# Remodelling a helical minibinder against a type IX sorting domain

## The starting interface

The target was a T9SS type A sorting domain-containing protein from *Phaeodactylibacter* sp., and the sequence used may be one domain of the full protein. Domains of this family mark proteins for export through the bacterial type IX secretion system.

Target sequence: MQTIKPPIEQAKRGKQAAELRISPNPARELLTVILPDHLTTGQLELYDMQGRQILQRTLVSQRSEVRLPGVQGVYIVMIYTSDSNLLHRQLLVIQ

The binder was a helical minibinder of 73 residues.

Starting binder sequence: DKKRAAIILMLMYDFYEQGNKEMADKVLKENSSYFGKSYKAIKKIFKKLLKKSAQGASENELFKIAKSFVESN

In silico complex, binder last:
């Protein structure tokens, strides 16, 4: 949820875009993934609510577009470094 | 199965943190075979995860805590 109070409000601004971002949420067909500024590679995994892995994608640039499954629902996105350290975990709604 | 159970635990934690206790309970009930009947222990691990997150633990550290919990189950 983005804030409407730009000067004092939090890390969602462009100056802090070094942090990982995933958009849009809810998503339909494509998910845009932006890795932190110091990373150009990583791995994305998508899991359903039963913990089953729905897809895996190697990320090869700082900005990637990932094609999503056509099945609506709530998922969890897990993003790792190339060394398999978890960078980011986020709920994703696919519509 | 330990990774899968840990992912399910983090999913429940995410719903719980968002105030969506109904979805957290639903995820637990649908996946209860991974956790046995130790609902009390699950509430304790959520408190630990909240505390560690507030202390600045990385996502990797939180996930390791979840994996360690499910190994003890």
């Amino acid at each position: 949820m983005q804030t409407i109070k730009p000067p004092i409000e939090q890390a969602k601004r462009g100056k802090q875009a070094a942090e990982l971002r995933i958009s849009p949420n809810p998503a339909r067909e494509l998910l845009t993934v932006i890795l932190p500024d110091h990373l150009t590679t990583g791995q994305l995994e998508l899991y359903d609510m039963q913990g089953r892995q729905i897809l895996q994608r190697t990320l090869v640039s700082q900005r990637s577009e990932v094609r999503l499954p056509g099945v609506q629902g709530v998922y969890i996105v897990m993003i790792y470094t190339s060394d398999s350290n978890l960078l980011h975990r986020q709920l994703l709604v696919i519509q | 199965d330990k990774k899968r159970a840990a992912i399910i635990l983090m999913l429940m934690y995410d719903f719980y943190e968002q105030g969506n206790k109904e979805m957290a309970d639903k995820v637990l009930k649908e996946n209860s075979s991974y956790f046995g009947k130790s609902y009390k222990a699950i509430k304790k691990i959520f408190k630990k995860l909240l505390k560690k997150s507030a202390q600045g633990a990385s996502e990797n550290e939180l996930f390791k805590i979840a994996k360690s919990f499910v190994e003890s189950n």

Every structure and every binding effect described here was computed; none was measured at the bench.

In the starting model, helix 1 of the binder supplied most of the contacts. Near its beginning, the binder's Lys3 formed a salt bridge with the target's Glu45 and a hydrogen bond to Tyr47. Arg4 reached the target loop at Gln50, Gly51 and Arg52, where its side chain hydrogen-bonded to the backbone of Gln50. Ile7, Ile8 and Leu11 lay against Tyr47, the loop and Met49. Further along, Met10 and Asp14 met the target's Arg89, with Asp14 forming a salt bridge to it, and Phe15 covered Leu91. Helix 2 added Met23 and Asn31 at Met49. Helix 4 brought Glu59, Asn60 and Phe63 to the strand residues around Leu86, and Glu59 also formed a salt bridge with Arg89.

Each round below made one change to the current lead, the best design so far by predicted binding. A variant became the new lead only when its predicted binding was better.

## Arg89 and the helices nearby

Round 1 made the change M10E, in the stretch of helix 1 that faced the target's Arg89. Once it was made, the binder was predicted to grip the target far more loosely than the current lead, which therefore stayed in place. Met10 had rested against Arg89; Glu10 did the same and added a salt bridge. Meanwhile the binder's Glu59 lost its own salt bridge with Arg89 and its contact with Leu86. A likely reason is that Arg89 already had acidic partners in Asp14 and Glu59, so that another negative charge brought more repulsion within the binder than attraction across the interface.

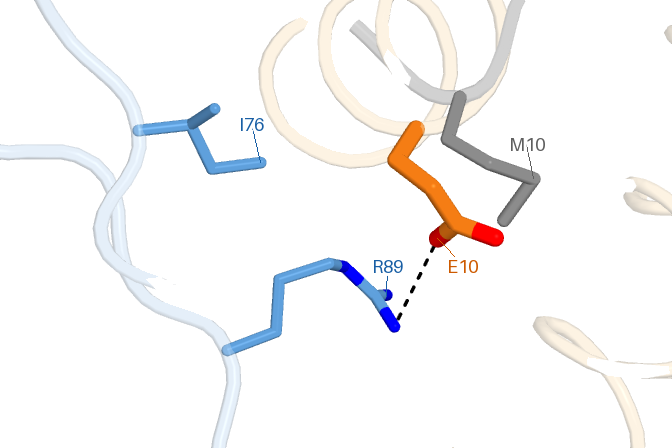
Close-up of M10E, with the old side chain in gray, the new one in orange and the target's Ile76 and Arg89 in blue. The close-ups each come from a single predicted structure, whose polar contacts are dashed; only those that persist from model to model count as bonds in the text.

Round 2 made the change A24M, on helix 2. The variant was annotated, by prediction, as affinity-preserving, and the lead was kept. Neither Ala24 nor Met24 had a steady contact with the target. The larger side chain thus gained nothing to hold, which probably explains the flat result.

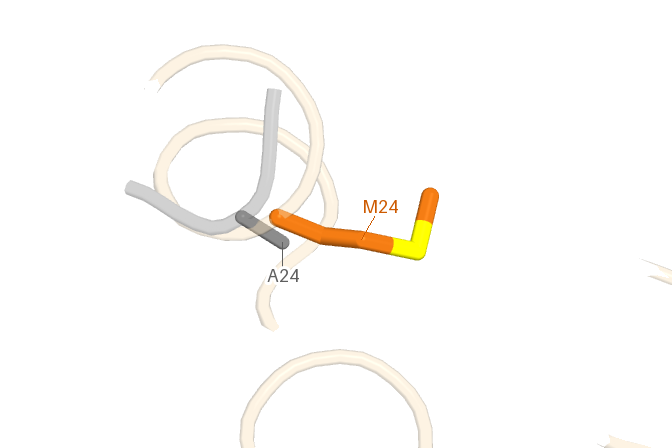
Close-up of A24M, where no target residue is close enough to be drawn.

Round 3 made the change Y13K, on helix 1. This change was predicted to disfavor binding to the target, and the lead did not move. Tyr13 had made only marginal contact with the target's Arg89, whereas Lys13 placed a second positive charge near it. The binder's Glu59 also lost its packing against Arg89, although its neighbor Met10 gained a hydrogen bond to that residue through its backbone. Repulsion between the like charges of Lys13 and Arg89 is the simplest explanation.

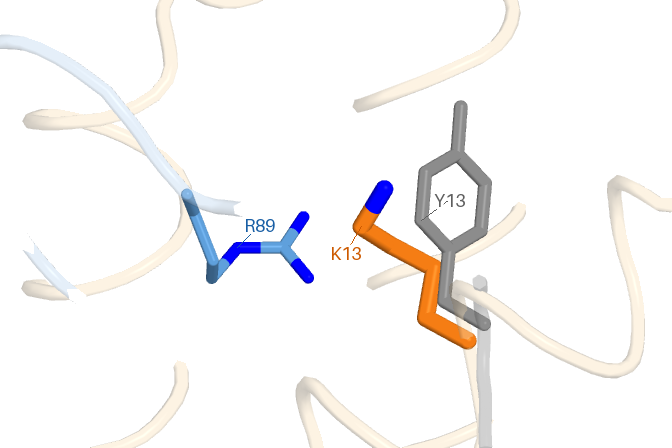
Close-up of Y13K beside the target's Arg89.

## The loop from Met49 to Arg52

Round 4 made the change R4S, near the start of helix 1. Predicted binding stayed put, and the lead was retained. Arg4 had hydrogen-bonded to the backbone of the target's Gln50 and lain against Gly51 and Arg52, with its positive charge close to that of Arg52. Ser4 kept a smaller foothold, a hydrogen bond to the backbone of Gly51 and contact with the same glycine. Elsewhere Ile7 gained contact with Ile76, Ile8 with Met49 and Leu11 with Leu91, and these gains may have offset the lost reach of the arginine.

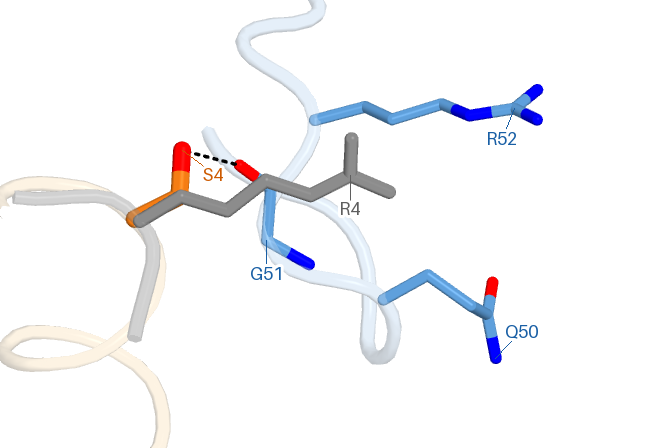
Close-up of R4S with the target's Gln50, Gly51 and Arg52.

Round 5 made the change R4H, at the same position. Set against the current lead, the variant's predicted binding was found to be inferior, so Arg4 remained. His4 made the same direct contacts that Ser4 had made, a hydrogen bond to the backbone of the target's Gly51 and packing against that residue. Of the gains seen elsewhere with serine, only the contact between Leu11 and Leu91 appeared here. The direct contacts at position 4 do not explain why histidine did worse than serine.

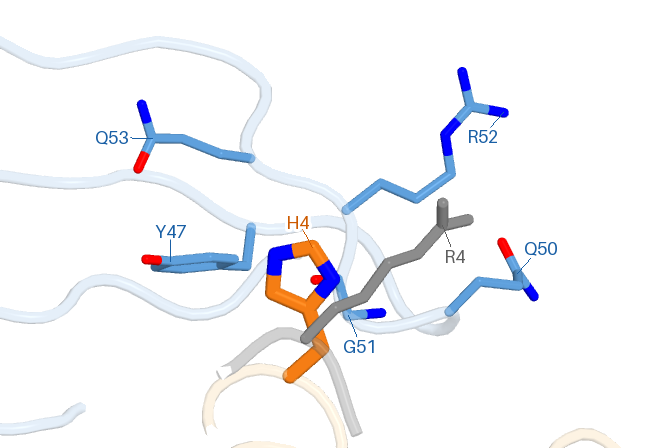
Close-up of R4H with the target's Tyr47, Gln50, Gly51, Arg52 and Gln53.

Round 6 made the change I8P, one helical turn further along. The variant was predicted to be a much weaker binder than the current lead, which was kept. Ile8 had covered the target's Gln50 and Gly51; Pro8 touched only Gly51, and the binder's Arg4 lost its contact with Arg52. Proline fits poorly inside a helix, so the damage probably extended beyond the one lost contact to the helix that carries most of the interface.

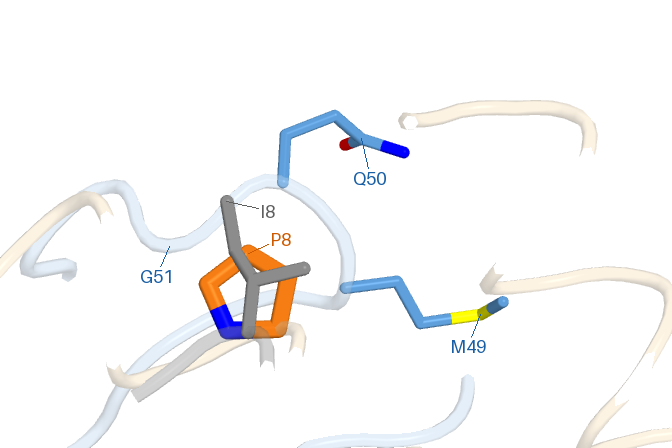
Close-up of I8P with the target's Met49, Gln50 and Gly51.

## Position 14, between Arg89 and Leu91

Round 7 made the change D14N, in the middle of helix 1. Once it was made, the binder was predicted to grip the target more tightly than the current lead, and the variant became the new lead. Asp14 had formed a salt bridge with the target's Arg89 and rested against Leu91. Asn14 kept only the contact with Leu91, but the binder's Glu17 now formed a salt bridge with Arg89, and Tyr13 packed against it. Removing one negative charge may have eased crowding among the binder's acids while still leaving Arg89 with charged partners.

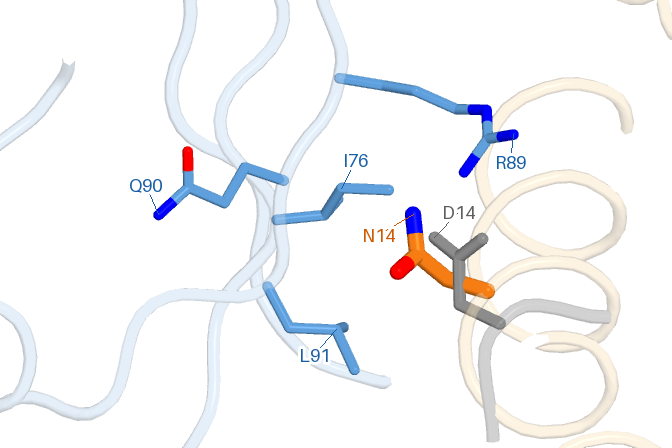
Close-up of D14N with the target's Ile76, Arg89, Gln90 and Leu91.

Round 8 made the change N14F, on the new lead. The variant was annotated as strongly affinity-lowering in the predictions, and Asn14 was kept. Phe14 touched both Arg89 and Leu91 of the target, more than Asn14 had. On helix 4, however, the binder's Asn60 lost its hydrogen bond to Asn85 and its packing there. The bulk of the aromatic ring may have disturbed how the neighboring helices settled on the target.

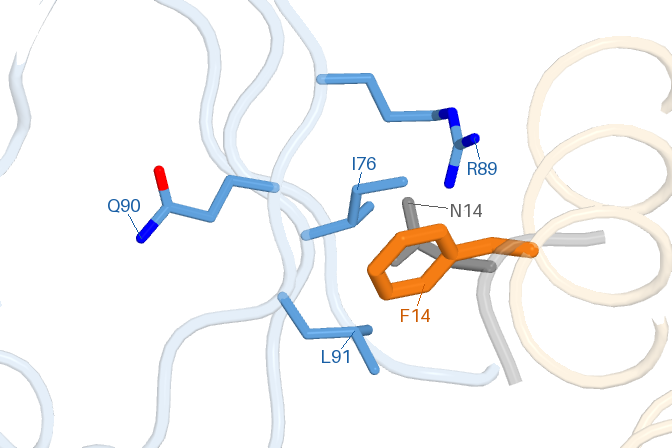
Close-up of N14F with the target's Ile76, Arg89, Gln90 and Leu91.

Round 9 made the change N14K, again at position 14. It was predicted to disfavor binding strongly, and the lead stood. Lys14 lay against the target's Arg89 and Leu91, but its positive charge sat close to that of Arg89. The salt bridge between the binder's Glu17 and Arg89 disappeared, as did the hydrogen bond from Asn60 to Asn85. Repulsion between like charges probably outweighed the added contact.

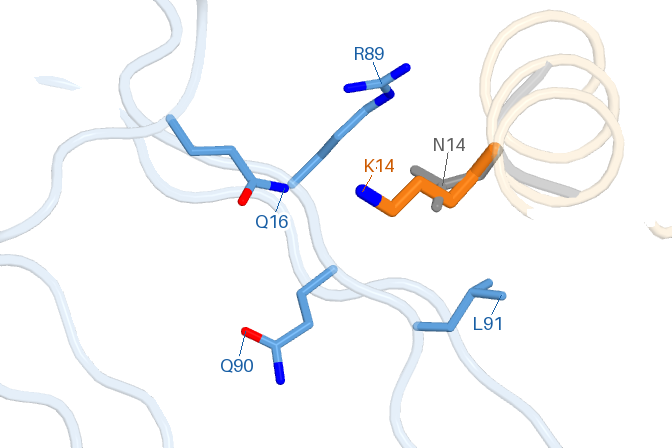
Close-up of N14K, the old binder laid onto the new pose, with the target's Gln16, Arg89, Gln90 and Leu91.

## The Met49 loop, seen from helices 2 and 1

Round 10 made the change N31F, on helix 2. Predicted binding went down, and the lead was unchanged. The side chain of Asn31 had hydrogen-bonded to the backbone of the target's Met49. Phe31 gave up that bond and instead packed against Met49 and Gln50. Since phenylalanine's side chain cannot form an equivalent hydrogen bond, the loop backbone probably lost a polar partner that the new packing did not replace.

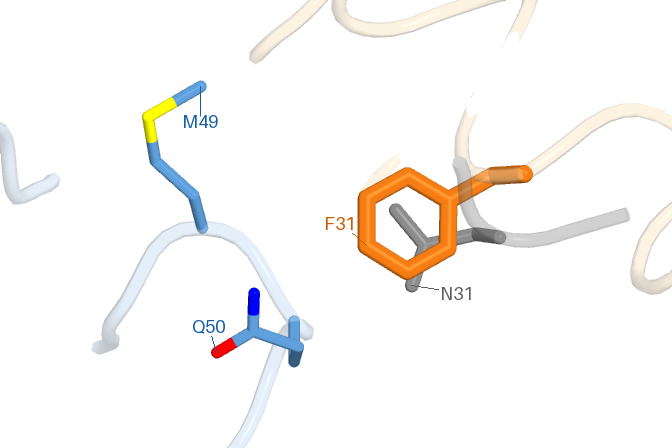
Close-up of N31F with the target's Met49 and Gln50.

Round 11 made the change R4N, returning to the start of helix 1. Set against the current lead, its predicted binding was found to be inferior, and Arg4 stayed. Asn4 retained only a hydrogen bond between its own backbone and that of the target's Gly51. Losses also appeared nearby: the binder's Lys3 no longer formed its salt bridge with Glu45, and Asn31 no longer bonded to the backbone of Met49. The shorter side chain probably held the loop less well, although the other losses may have contributed.

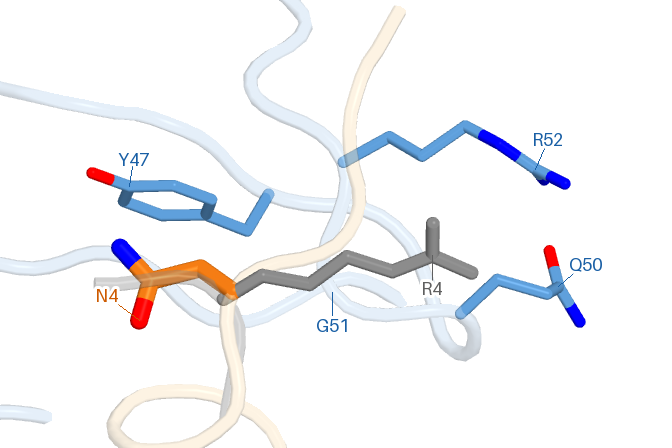
Close-up of R4N with the target's Tyr47, Gln50, Gly51 and Arg52.

## Charged positions along helix 1

Round 12 made the change K3V, at the edge of the interface. The variant was predicted to be no different from the current lead in binding, and the lead was kept. Lys3 had formed a salt bridge with the target's Glu45, while Val3 made no steady contact. Other binder residues gained some: Ile8 at Gly51, Met10 at Arg89 and Glu59 at Leu87. The salt bridge may therefore have been worth little overall.

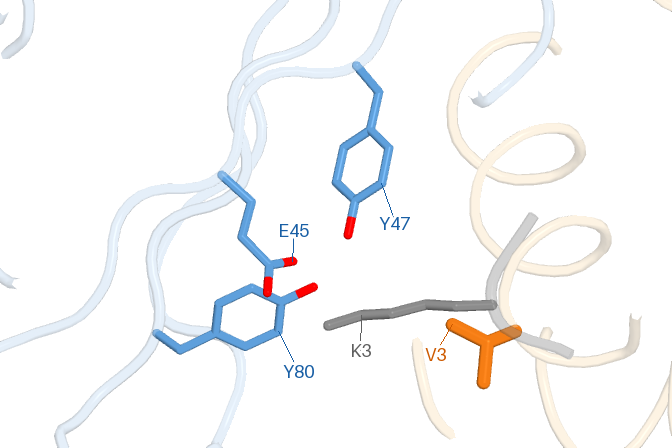
Close-up of K3V with the target's Glu45, Tyr47 and Tyr80.

Round 13 made the change E17K, further along the same helix. Once it was made, the binder was predicted to grip the target about as tightly as the current lead, which remained. Glu17 had formed a salt bridge with the target's Arg89; Lys17 had no steady contact. The binder's Asn60 lost its contacts with Asn85, but Asn14 gained a hydrogen bond to Arg89 and Met10 packed against it. These gains may have balanced the loss of the charged pair.

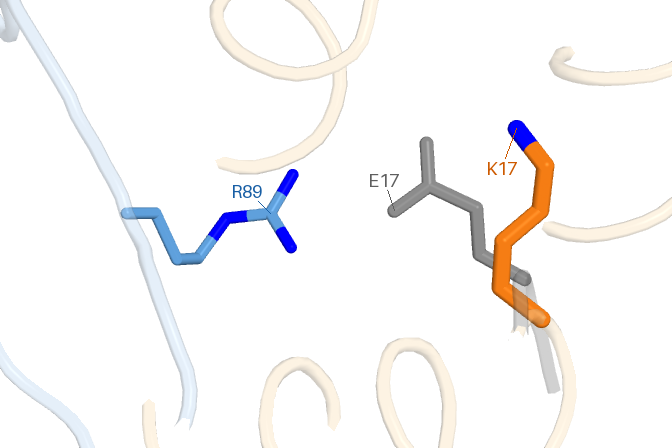
Close-up of E17K beside the target's Arg89.

## Helix 4 beside Leu86 and Arg89

Round 14 made the change E59N, on helix 4. The variant was annotated as affinity-enhancing, again by prediction, and it became the new lead. Glu59 had packed against the target's Arg89 and formed a salt bridge with it. Asn59 kept the packing, replaced the salt bridge with a hydrogen bond and also touched Leu86. Nearby, the binder's Asn14 gained a hydrogen bond to Arg89. As at position 14, a neutral polar side chain may have suited this acid-rich surroundings better than another negative charge.

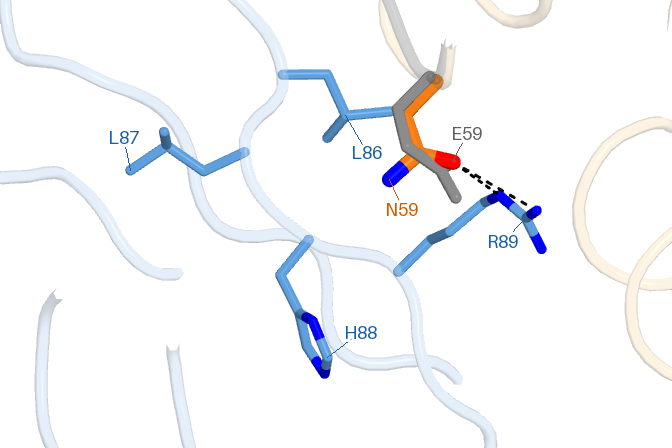
Close-up of E59N with the target's Leu86, Leu87, His88 and Arg89.

## Helix 1 from Leu91 back to Glu45

Round 15 made the change F15P, in helix 1. It was predicted to disfavor binding strongly, and Phe15 was retained. Phe15 had covered the target's Met49 and Leu91. With Pro15, the modelling gave no reliable placement of the binder, so no replacement contacts can be described. Proline's poor fit within a helix, together with the loss of a large aromatic side chain, is the probable cause.

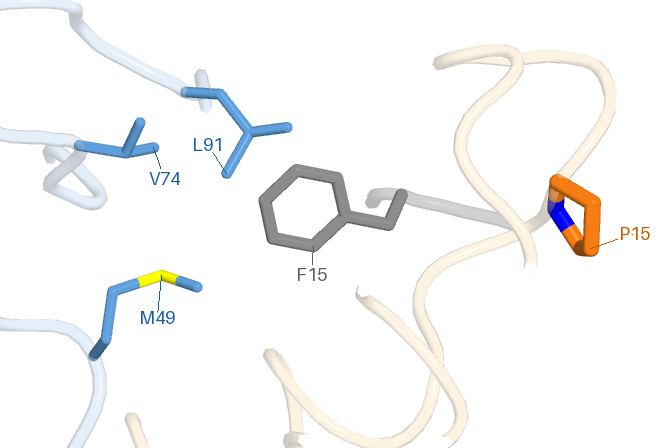
Close-up of F15P, the variant laid onto the earlier design's pose, with the target's Met49, Val74 and Leu91.

Round 16 made the change K3R, at the position that had earlier carried valine. Predicted binding stayed put, and so did the lead. Arg3 kept both of the lysine's contacts, the salt bridge with the target's Glu45 and the hydrogen bond to Tyr47, and added a hydrogen bond to Tyr80. Since the positive charge was preserved, a similar result is unsurprising; the extra bond brought no visible benefit.

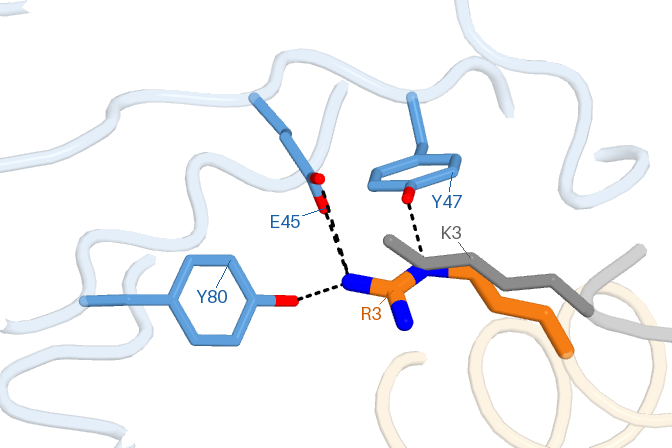
Close-up of K3R with the target's Glu45, Tyr47 and Tyr80.

Round 17 made the change L11M, in the nonpolar part of helix 1. Set against the current lead, its predicted binding was found to be indistinguishable, and Leu11 was kept. Leu11 had packed against the target's Met49 and Ile76; Met11 held both and also reached Tyr75. Around Met49, the binder's Phe15 and Val27 lost contact while Met23 gained it. One flexible nonpolar side chain had replaced another of similar size, which probably left the balance unaltered.

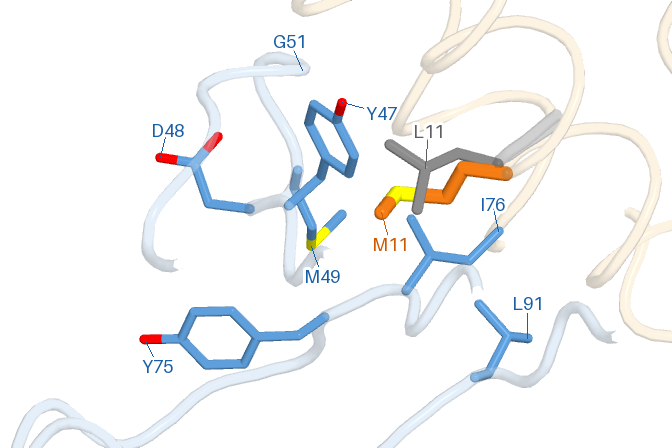
Close-up of L11M with the target's Tyr47, Asp48, Met49, Gly51, Tyr75, Ile76 and Leu91.

## The resulting complex

The best design overall was the one from round 14, which differed from the starting binder by D14N/E59N. Its predicted binding was far better than that of the start, and its interface was modelled with confidence.

Final binder sequence: DKKRAAIILMLMYNFYEQGNKEMADKVLKENSSYFGKSYKAIKKIFKKLLKKSAQGASNNELFKIAKSFVESN

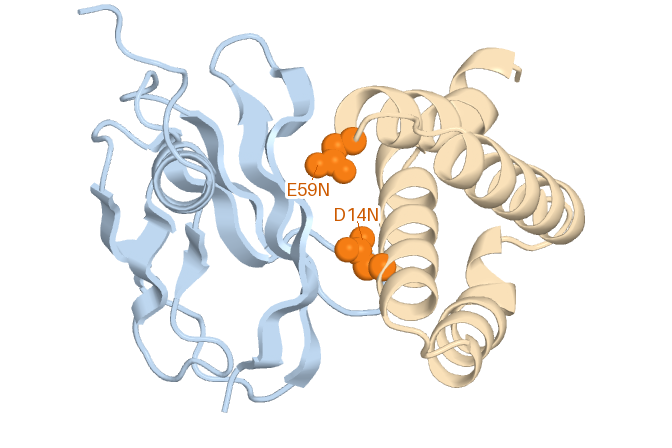
The whole final complex, target pale blue and binder pale orange, with the side chains that differ from the start, at positions 14 and 59, as orange spheres.

## What this target wants from a binder

The predictions favor a binder that treats the target's Arg89 with restraint. Asparagine at binder positions 14 and 59 was preferred to the original acids, and in the final model both residues hydrogen-bonded to Arg89 while Glu17 supplied a salt bridge. An additional acid at position 10 was strongly disfavored. Lysine was unfavorable at positions 13 and 14, where it came close to Arg89, but was tolerated at position 17, where it made no steady contact. Position 14 also had no use for the bulk of phenylalanine.

Around the Met49 to Arg52 loop, the predictions favor polar side chains that can bond to the backbone. Asn31 was better than phenylalanine. At position 4, arginine and serine were about equal, while histidine and asparagine were weaker, for reasons the contacts only partly explain.

The nonpolar core of helix 1 rests on Ile7, Ile8, Leu11 and Phe15, facing Tyr47, Met49, Gly51, Ile76, Met78 and Leu91 of the target. Leucine and methionine were interchangeable at position 11, but proline at position 8 or 15 was strongly disfavored and is best avoided within this helix. On helix 4, Asn60 and Phe63 contacted the strand around Leu86 in the final model, though neither was varied, so their importance is inferred from contacts alone. Position 3 was permissive: lysine, arginine and valine were all predicted to serve about equally well, which makes its salt bridge with Glu45 a poor place to expect large gains.